Side-chain replacements in a minibinder directed at a metal-dependent phosphohydrolase

The binder covered a largely helical surface of its target, a metal-dependent phosphohydrolase from the PVC group, where charged side chains lay among aromatic and aliphatic ones. The 67-residue minibinder met this surface with an N-terminal loop and two helices. Nothing was measured experimentally, and all structures and binding effects were computational predictions.

Target sequence: MNPIIEKIRSTFEQRGSEQYGTESVTQLQHALQSGQLAEESGAPEPMVTAAMMHDIGHILSAALLPESCEDDLDDKHELVANGWIKQHFGPEVADPIRLHVIAKRYLCTKYPKYEIQLSPTSLKSYHDQGGPMKPEEMKQFENEPFYQEALELRKWDDQAKARDKVTPPLSHFIPAMKSCLKQVAE

Starting binder sequence: QYDPDAPVSKEQFEKFIDSLYELRDYIIEQYKKHPLGGMSEEEAKKYFDERVEKYKKVFEEQEKENQ

Predicted structure:
Amino acid sequence: MNPIIEKIRSTFEQRGSEQYGTESVTQLQHALQSGQLAEESGAPEPMVTAAMMHDIGHILSAALLPESCEDDLDDKHELVANGWIKQHFGPEVADPIRLHVIAKRYLCTKYPKYEIQLSPTSLKSYHDQGGPMKPEEMKQFENEPFYQEALELRKWDDQAKARDKVTPPLSHFIPAMKSCLKQVAE
Amino acid sequence: QYDPDAPVSKEQFEKFIDSLYELRDYIIEQYKKHPLGGMSEEEAKKYFDERVEKYKKVFEEQEKENQ
Repeated sequence: MNPIIEKIRSTFEQRGSEQYGTESVTQLQHALQSGQLAEESGAPEPMVTAAMMHDIGHILSAALLPESCEDDLDDKHELVANGWIKQHFGPEVADPIRLHVIAKRYLCTKYPKYEIQLSPTSLKSYHDQGGPMKPEEMKQFENEPFYQEALELRKWDDQAKARDKVTPPLSHFIPAMKSCLKQVAE
Repeated sequence: QYDPDAPVSKEQFEKFIDSLYELRDYIIEQYKKHPLGGMSEEEAKKYFDERVEKYKKVFEEQEKENQ
């Protein structure tokens, strides 16, 4: 098995049972539901892969994250993990993941009713991230090549919290992740 | 199926308003523990009161359009 795919598989095996935030699902359940939603939407393989991997930074090993950080500095863990994802899977996977974190602020600013629909946990995290976007922040977000993909990922992320939902297993999604590897054949 | 601009029910709106006041109170309590980087009590009250008024208008406009 490819070492990068094995790292992802073993990370989910070792830490995938950890609770996703304060929700009633595990990290693995959240990832599987996100990947399933991507497939059901007819999304291309890079977006299925992005959905599977979008929160993996919370559970990646310390070997990828050179130092521990305070709990309120999760952004460092996300940034380091995203660099690793971009290196191995390219921007079509990594950039939607990076952008989906602030896509909540974008959506709340653009659609006031989106904020009303947020769970209490999501509402707290939205305010922790800085709350409403200023006009220049909105333009910067919209200038990103993959911002629309980030909005799609955000929608799946918002929905992937169902305690009793049946999903395909991790092995079902491995072919899509393999297809997105940046490899140089020798 | 997923629509960020979908109409919200009165129950969702009322729960959301309650959640805003709970978040305000939470932030004020955290500021007492960690003053650096947080809102003061006066800043939190003003911020959340203004947001409550904003969302009351959003809900009122929705109700007019649905009538």

In the starting model, the binder's loop lay along target Tyr111, Tyr114 and Gln117, with binder Tyr2 reaching target Lys155, Asp158 and Gln159. The binder's helices covered the target from Pro112 to His127. Below, residues numbered above 100 belong to the target and all others to the binder. Each mutant was made from, and compared with, the best design so far, termed the incumbent.

(1) Aspartate in place of Pro7 and histidine in place of Phe16 were assessed together, and the verdict was a predicted gain. In the loop, Pro7 had only grazed target Lys113, whereas Asp7 formed a salt bridge with it. In the first helix, His16 kept the phenylalanine's packing against target Glu115, Ile116 and Leu123 and added a hydrogen bond to Glu115. An imidazole can offer a carboxylate a donor that a phenyl ring lacks. Binder Asp3 also gained a backbone hydrogen bond to Gln117. This mutant did not separate the two replacements, and both were carried forward.

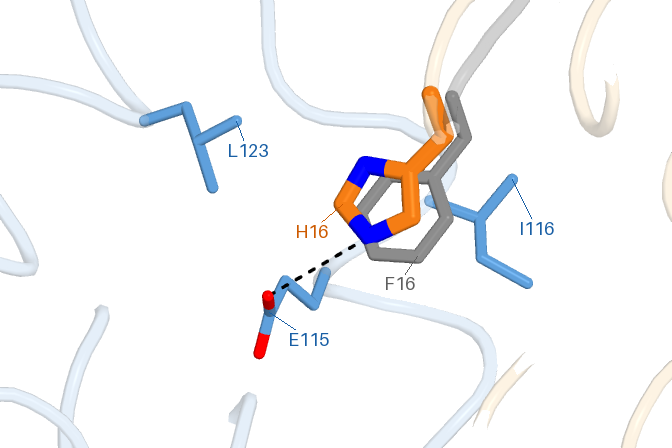
Histidine in place of Phe16 beside target Glu115, Ile116 and Leu123, with the old side chain gray, the new one orange and target residues blue. Here and below, any dashes link polar atoms that lie close in one sampled model; the text follows the consensus of the predictions, so the two can differ.

(2) With serine in place of Tyr2 and isoleucine in place of Arg51, binding was predicted to be far poorer. Tyr2 had rested against target Lys155 and Gln159 and hydrogen-bonded to Asp158, while Arg51, in the second helix, had formed a salt bridge with Glu115. The mutant could not be placed reliably on the target, so its contacts were unknown. Loss of the ring, the charge or both may have been responsible. The incumbent was retained.

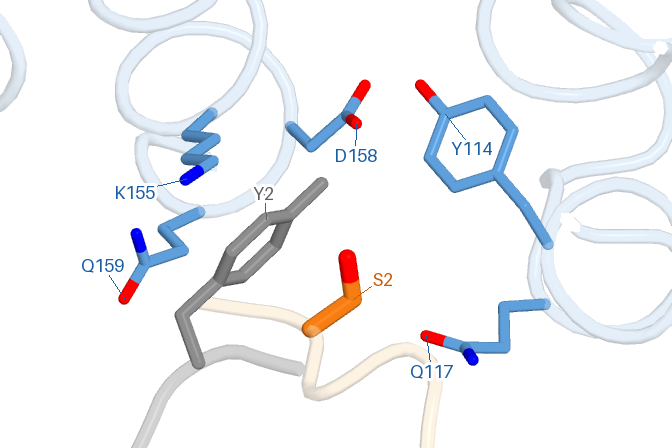
Serine in place of Tyr2, superimposed on the earlier design's pose, with target Tyr114, Gln117, Lys155, Asp158 and Gln159.

(3) The complex bearing proline in place of Tyr2 was predicted to be looser than that of the incumbent. Pro2 lay against target Tyr114, Gln117 and Asp158, giving up the tyrosine's hydrogen bond and its contacts with Lys155 and Gln159. Further along the loop, Pro4 lost its backbone hydrogen bonds to Tyr114 and Gln117, and Asp5 left Tyr111. The rigid proline appeared to have shifted the loop, at a cost that new contacts by Val8 and Lys54 did not repay. It was discarded.

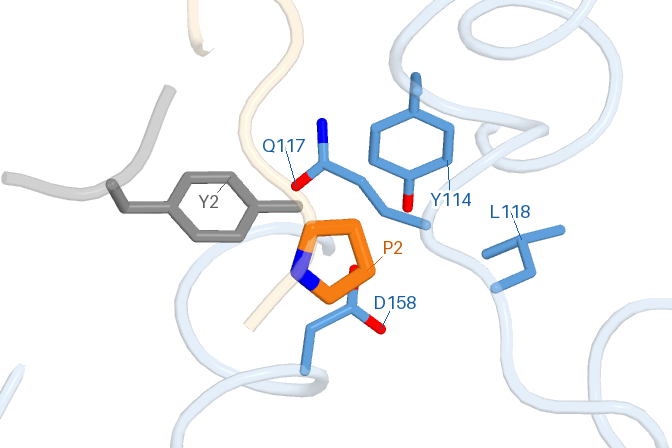
Proline in place of Tyr2, with the old binder superimposed on the new pose, near target Tyr114, Gln117, Leu118 and Asp158.

(4) For arginine in place of Asp3, the computed verdict was neutral. Asp3 had made a backbone hydrogen bond to target Gln117, which Arg3 only brushed, and the bond from Pro4 to Gln117 was also lost. Neither these bonds nor the negative charge at this loop position seemed essential. Asp3 was kept.

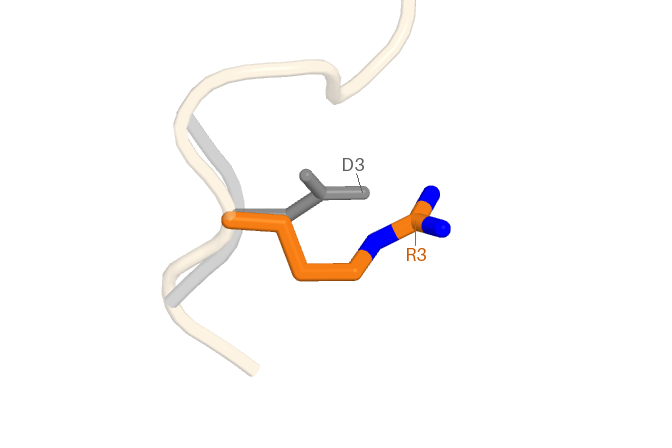
Arginine in place of Asp3, with no target residue near enough to be drawn.

(5) With glycine in place of Asp5, binding was expected to be comparable. Asp5 had packed against target Tyr111, whereas Gly5 made only glancing contact with Tyr111 and Lys113. The tolerance for removing this loop side chain suggested that it contributed little. The incumbent stood.

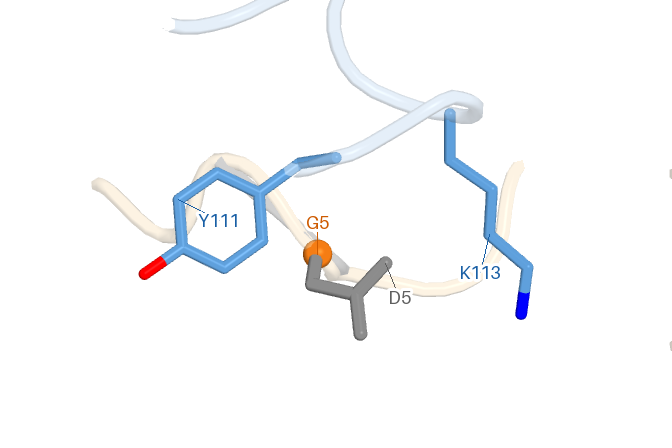
Glycine in place of Asp5, with target Tyr111 and Lys113.

(6) The binder bearing asparagine in place of Ser19 was predicted to form a tighter complex than the incumbent. Ser19, in the first helix, had scarcely reached target Pro120 and Leu123, and the longer Asn19 settled against Pro120. The amide may have filled a small gap while remaining compatible with water. Pro4 lost its backbone hydrogen bond to Gln117, which again appeared dispensable. Asn19 was carried forward.

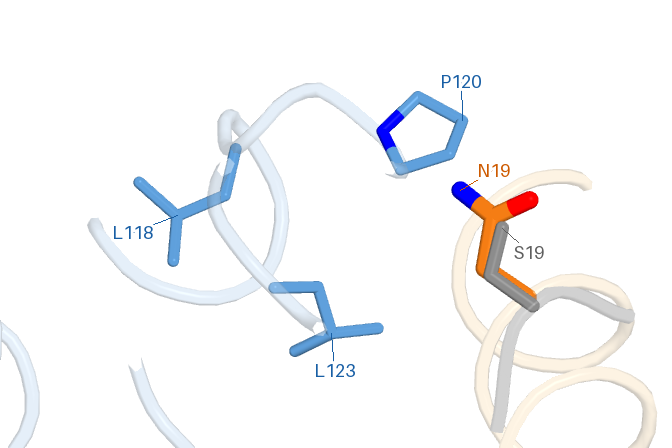
Asparagine in place of Ser19, with target Leu118, Pro120 and Leu123.

(7) Leucine in place of Asn19 was assessed, and the verdict was a large predicted loss. Leu19 kept the contact with target Pro120 and added Leu123, and the loop gained hydrogen bonds to Lys113 and Gln117. In the second helix, however, Tyr55 lost its packing against Pro112, as did Gln62 against Lys113. The local contacts did not explain the loss, although the distant changes suggested that the binder sat differently. Asn19 remained.

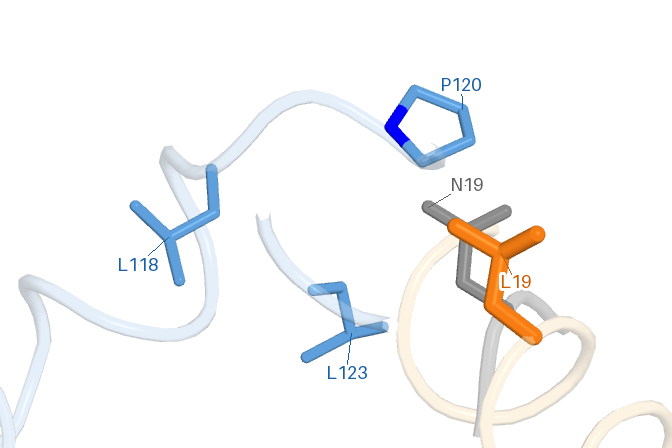
Leucine in place of Asn19, with target Leu118, Pro120 and Leu123.

(8) With phenylalanine in place of Tyr55, binding was predicted to be better. Both rings, projecting from the second helix, packed against target Pro112, Glu115 and Ile116, but only tyrosine hydrogen-bonded to Glu115. That carboxylate already had His16 and Arg51 as partners, so the hydroxyl may have cost more to desolvate than its bond returned. Val8 also gained contact with Gln117. Phe55 was carried forward.

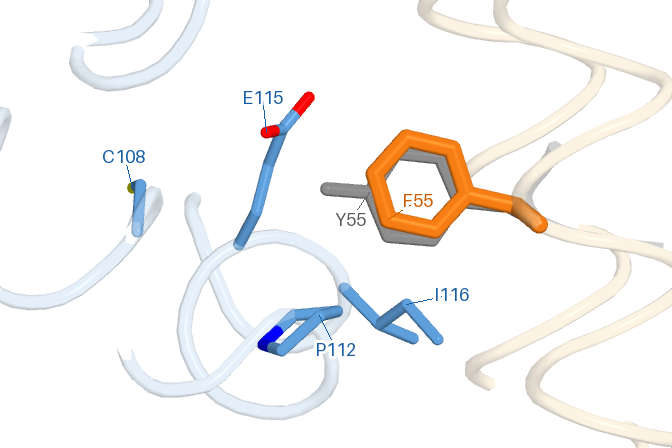
Phenylalanine in place of Tyr55, with target Cys108, Pro112, Glu115 and Ile116.

(9) The complex with proline restored in place of Asp7 was predicted to be about as tight as that of the incumbent. The salt bridge to target Lys113 gave way to a marginal contact, while Val8 gained packing against that lysine and Tyr2 lost packing against Asp158. The bridge thus seemed to add little in this background, pointing indirectly to His16 as the more useful replacement in mutant 1. Asp7 stayed in the incumbent.

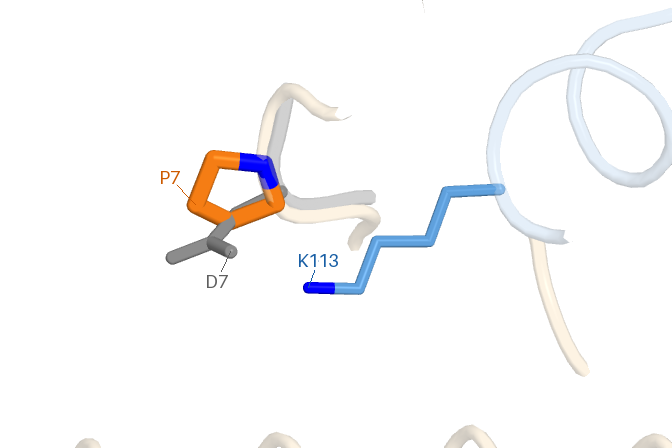
Proline in place of Asp7, with target Lys113.

(10) Phenylalanine in place of Tyr2 received a neutral computed verdict. Tyr2 had contacted target Lys155, Asp158 and Gln159, with a hydrogen bond to Asp158, whereas Phe2 lay against Tyr114 and Lys155. Taken with the proline mutant and the less easily interpreted serine double mutant, this suggested that the aromatic ring mattered more than its hydroxyl. Tyr2 was retained.

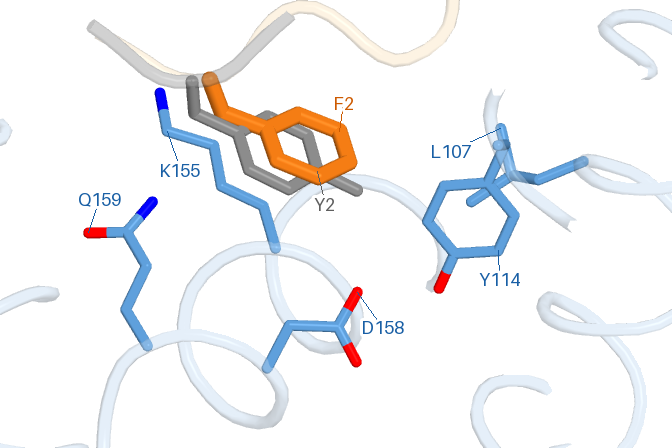
Phenylalanine in place of Tyr2, with target Leu107, Tyr114, Lys155, Asp158 and Gln159.

(11) With lysine in place of Ala6 and leucine in place of Gln62, binding was expected to be far poorer. In the loop, Lys6 packed against target Gln117, which alanine had only skimmed. In the second helix, Leu62 kept little of the glutamine's contact with Lys113. Pro4 lost its main-chain hydrogen bond to Tyr114, and Tyr2 exchanged packing against Asp158 and Gln159 for Tyr114, although Val8 and Phe48 gained contacts. A positive charge near Lys113 or the loss of that lysine's polar neighbour could each have been unfavorable, but neither was tested alone. Both replacements were discarded.

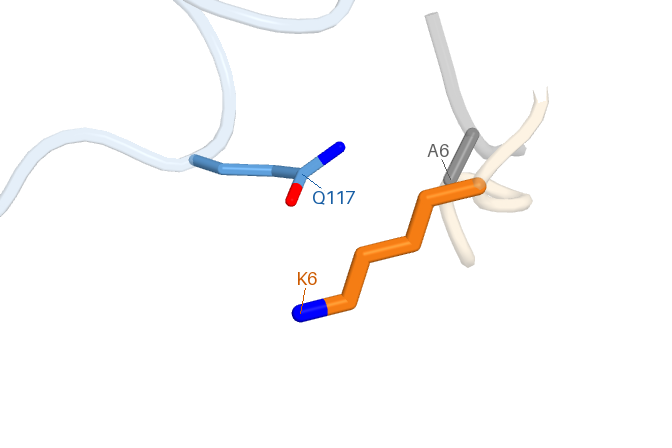
Lysine in place of Ala6, with target Gln117.

(12) The complex bearing phenylalanine in place of His16 and tyrosine in place of Phe55, both starting residues, was predicted to be much looser than that of the incumbent. Both rings kept their packing partners, and Leu20 gained contact with target Leu123, but the hydrogen bond to Glu115 passed from position 16 back to position 55. The source of that bond therefore seemed to matter. The result agreed with mutants 1 and 8, though it did not isolate the share of His16. The incumbent was unchanged.

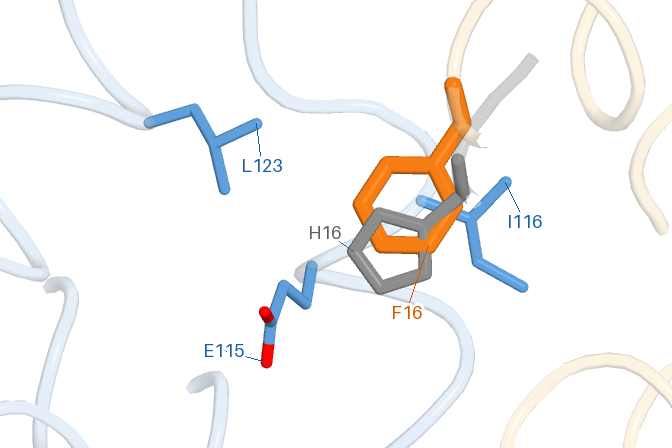
Phenylalanine in place of His16, with target Glu115, Ile116 and Leu123.

(13) Isoleucine in place of Leu20 was assessed, and the predicted effect was neutral. Leu20, in the first helix, had lightly touched target Glu115 and Leu123, and Ile20 just reached Leu123. With so little contact, the branching of the side chain probably made little difference. Leu20 was kept.

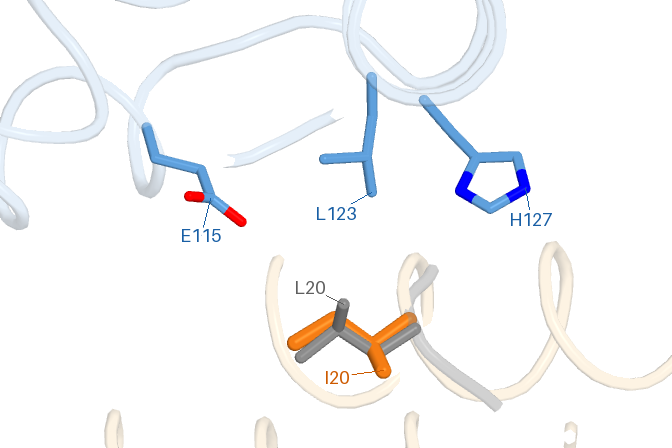
Isoleucine in place of Leu20, with target Glu115, Leu123 and His127.

(14) With tyrosine in place of Leu20, binding was predicted to be comparable. Unlike leucine, Tyr20 packed against target Leu123 and hydrogen-bonded to Glu115 and His127. Elsewhere, Tyr26 gained packing and a hydrogen bond with Asp128, and Val8 met Lys113. However, His16 lost its bond to Glu115 and Leu23 its contact with His127, so the new interactions apparently displaced others of similar worth. The replacement was not adopted.

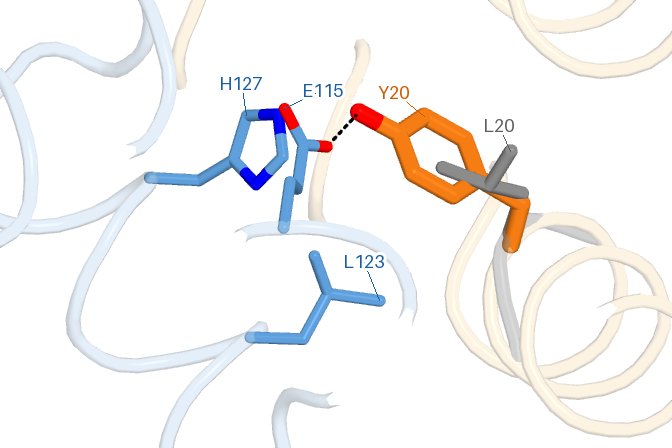
Tyrosine in place of Leu20, with target Glu115, Leu123 and His127.

(15) The binder bearing threonine in place of Ser9 was predicted to bind about as tightly as the incumbent. Neither residue made persistent contact with the target from this loop position, which probably accounted for the tolerance of an added methyl group. Ser9 was retained.

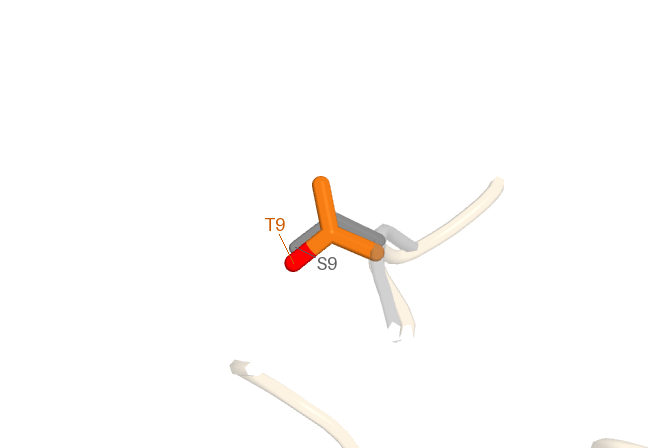
Threonine in place of Ser9, with no target residue near enough to be drawn.

The best design overall was mutant 8, which carried Asp7, His16, Asn19 and Phe55. It was predicted to bind far better than the starting design, and its interface was modelled with confidence.

Final binder sequence: QYDPDADVSKEQFEKHIDNLYELRDYIIEQYKKHPLGGMSEEEAKKYFDERVEKFKKVFEEQEKENQ

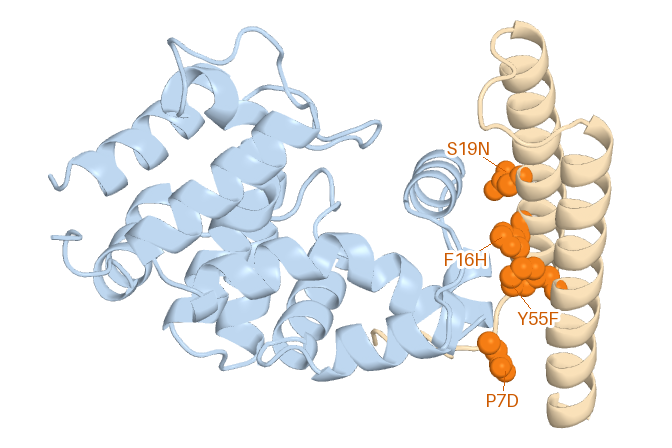
The whole final complex, with the target pale blue, the binder pale orange and side chains that differ from the start shown as orange spheres.

The predictions favored an interface organized around target Glu115 and its nonpolar neighbours Pro112, Ile116 and Leu123. This patch was best served by a ring able to donate a hydrogen bond at binder position 16 (histidine) and a nonpolar ring at 55 (phenylalanine). Arg51 supplied a salt bridge, although it was never tested alone. Beside target Pro120, asparagine was preferred at position 19. The loop was best with an aromatic residue at position 2, near Lys155, and with the main-chain bond from Pro4 to Tyr114 intact. Positions 3, 5, 7, 9 and 20 tolerated the single replacements tried. The predictions disfavored proline at 2, leucine at 19 and a return to Phe16 with Tyr55, as well as the pairs Ser2 with Ile51 and Lys6 with Leu62. Additional contacts alone were an unreliable guide to better predicted binding.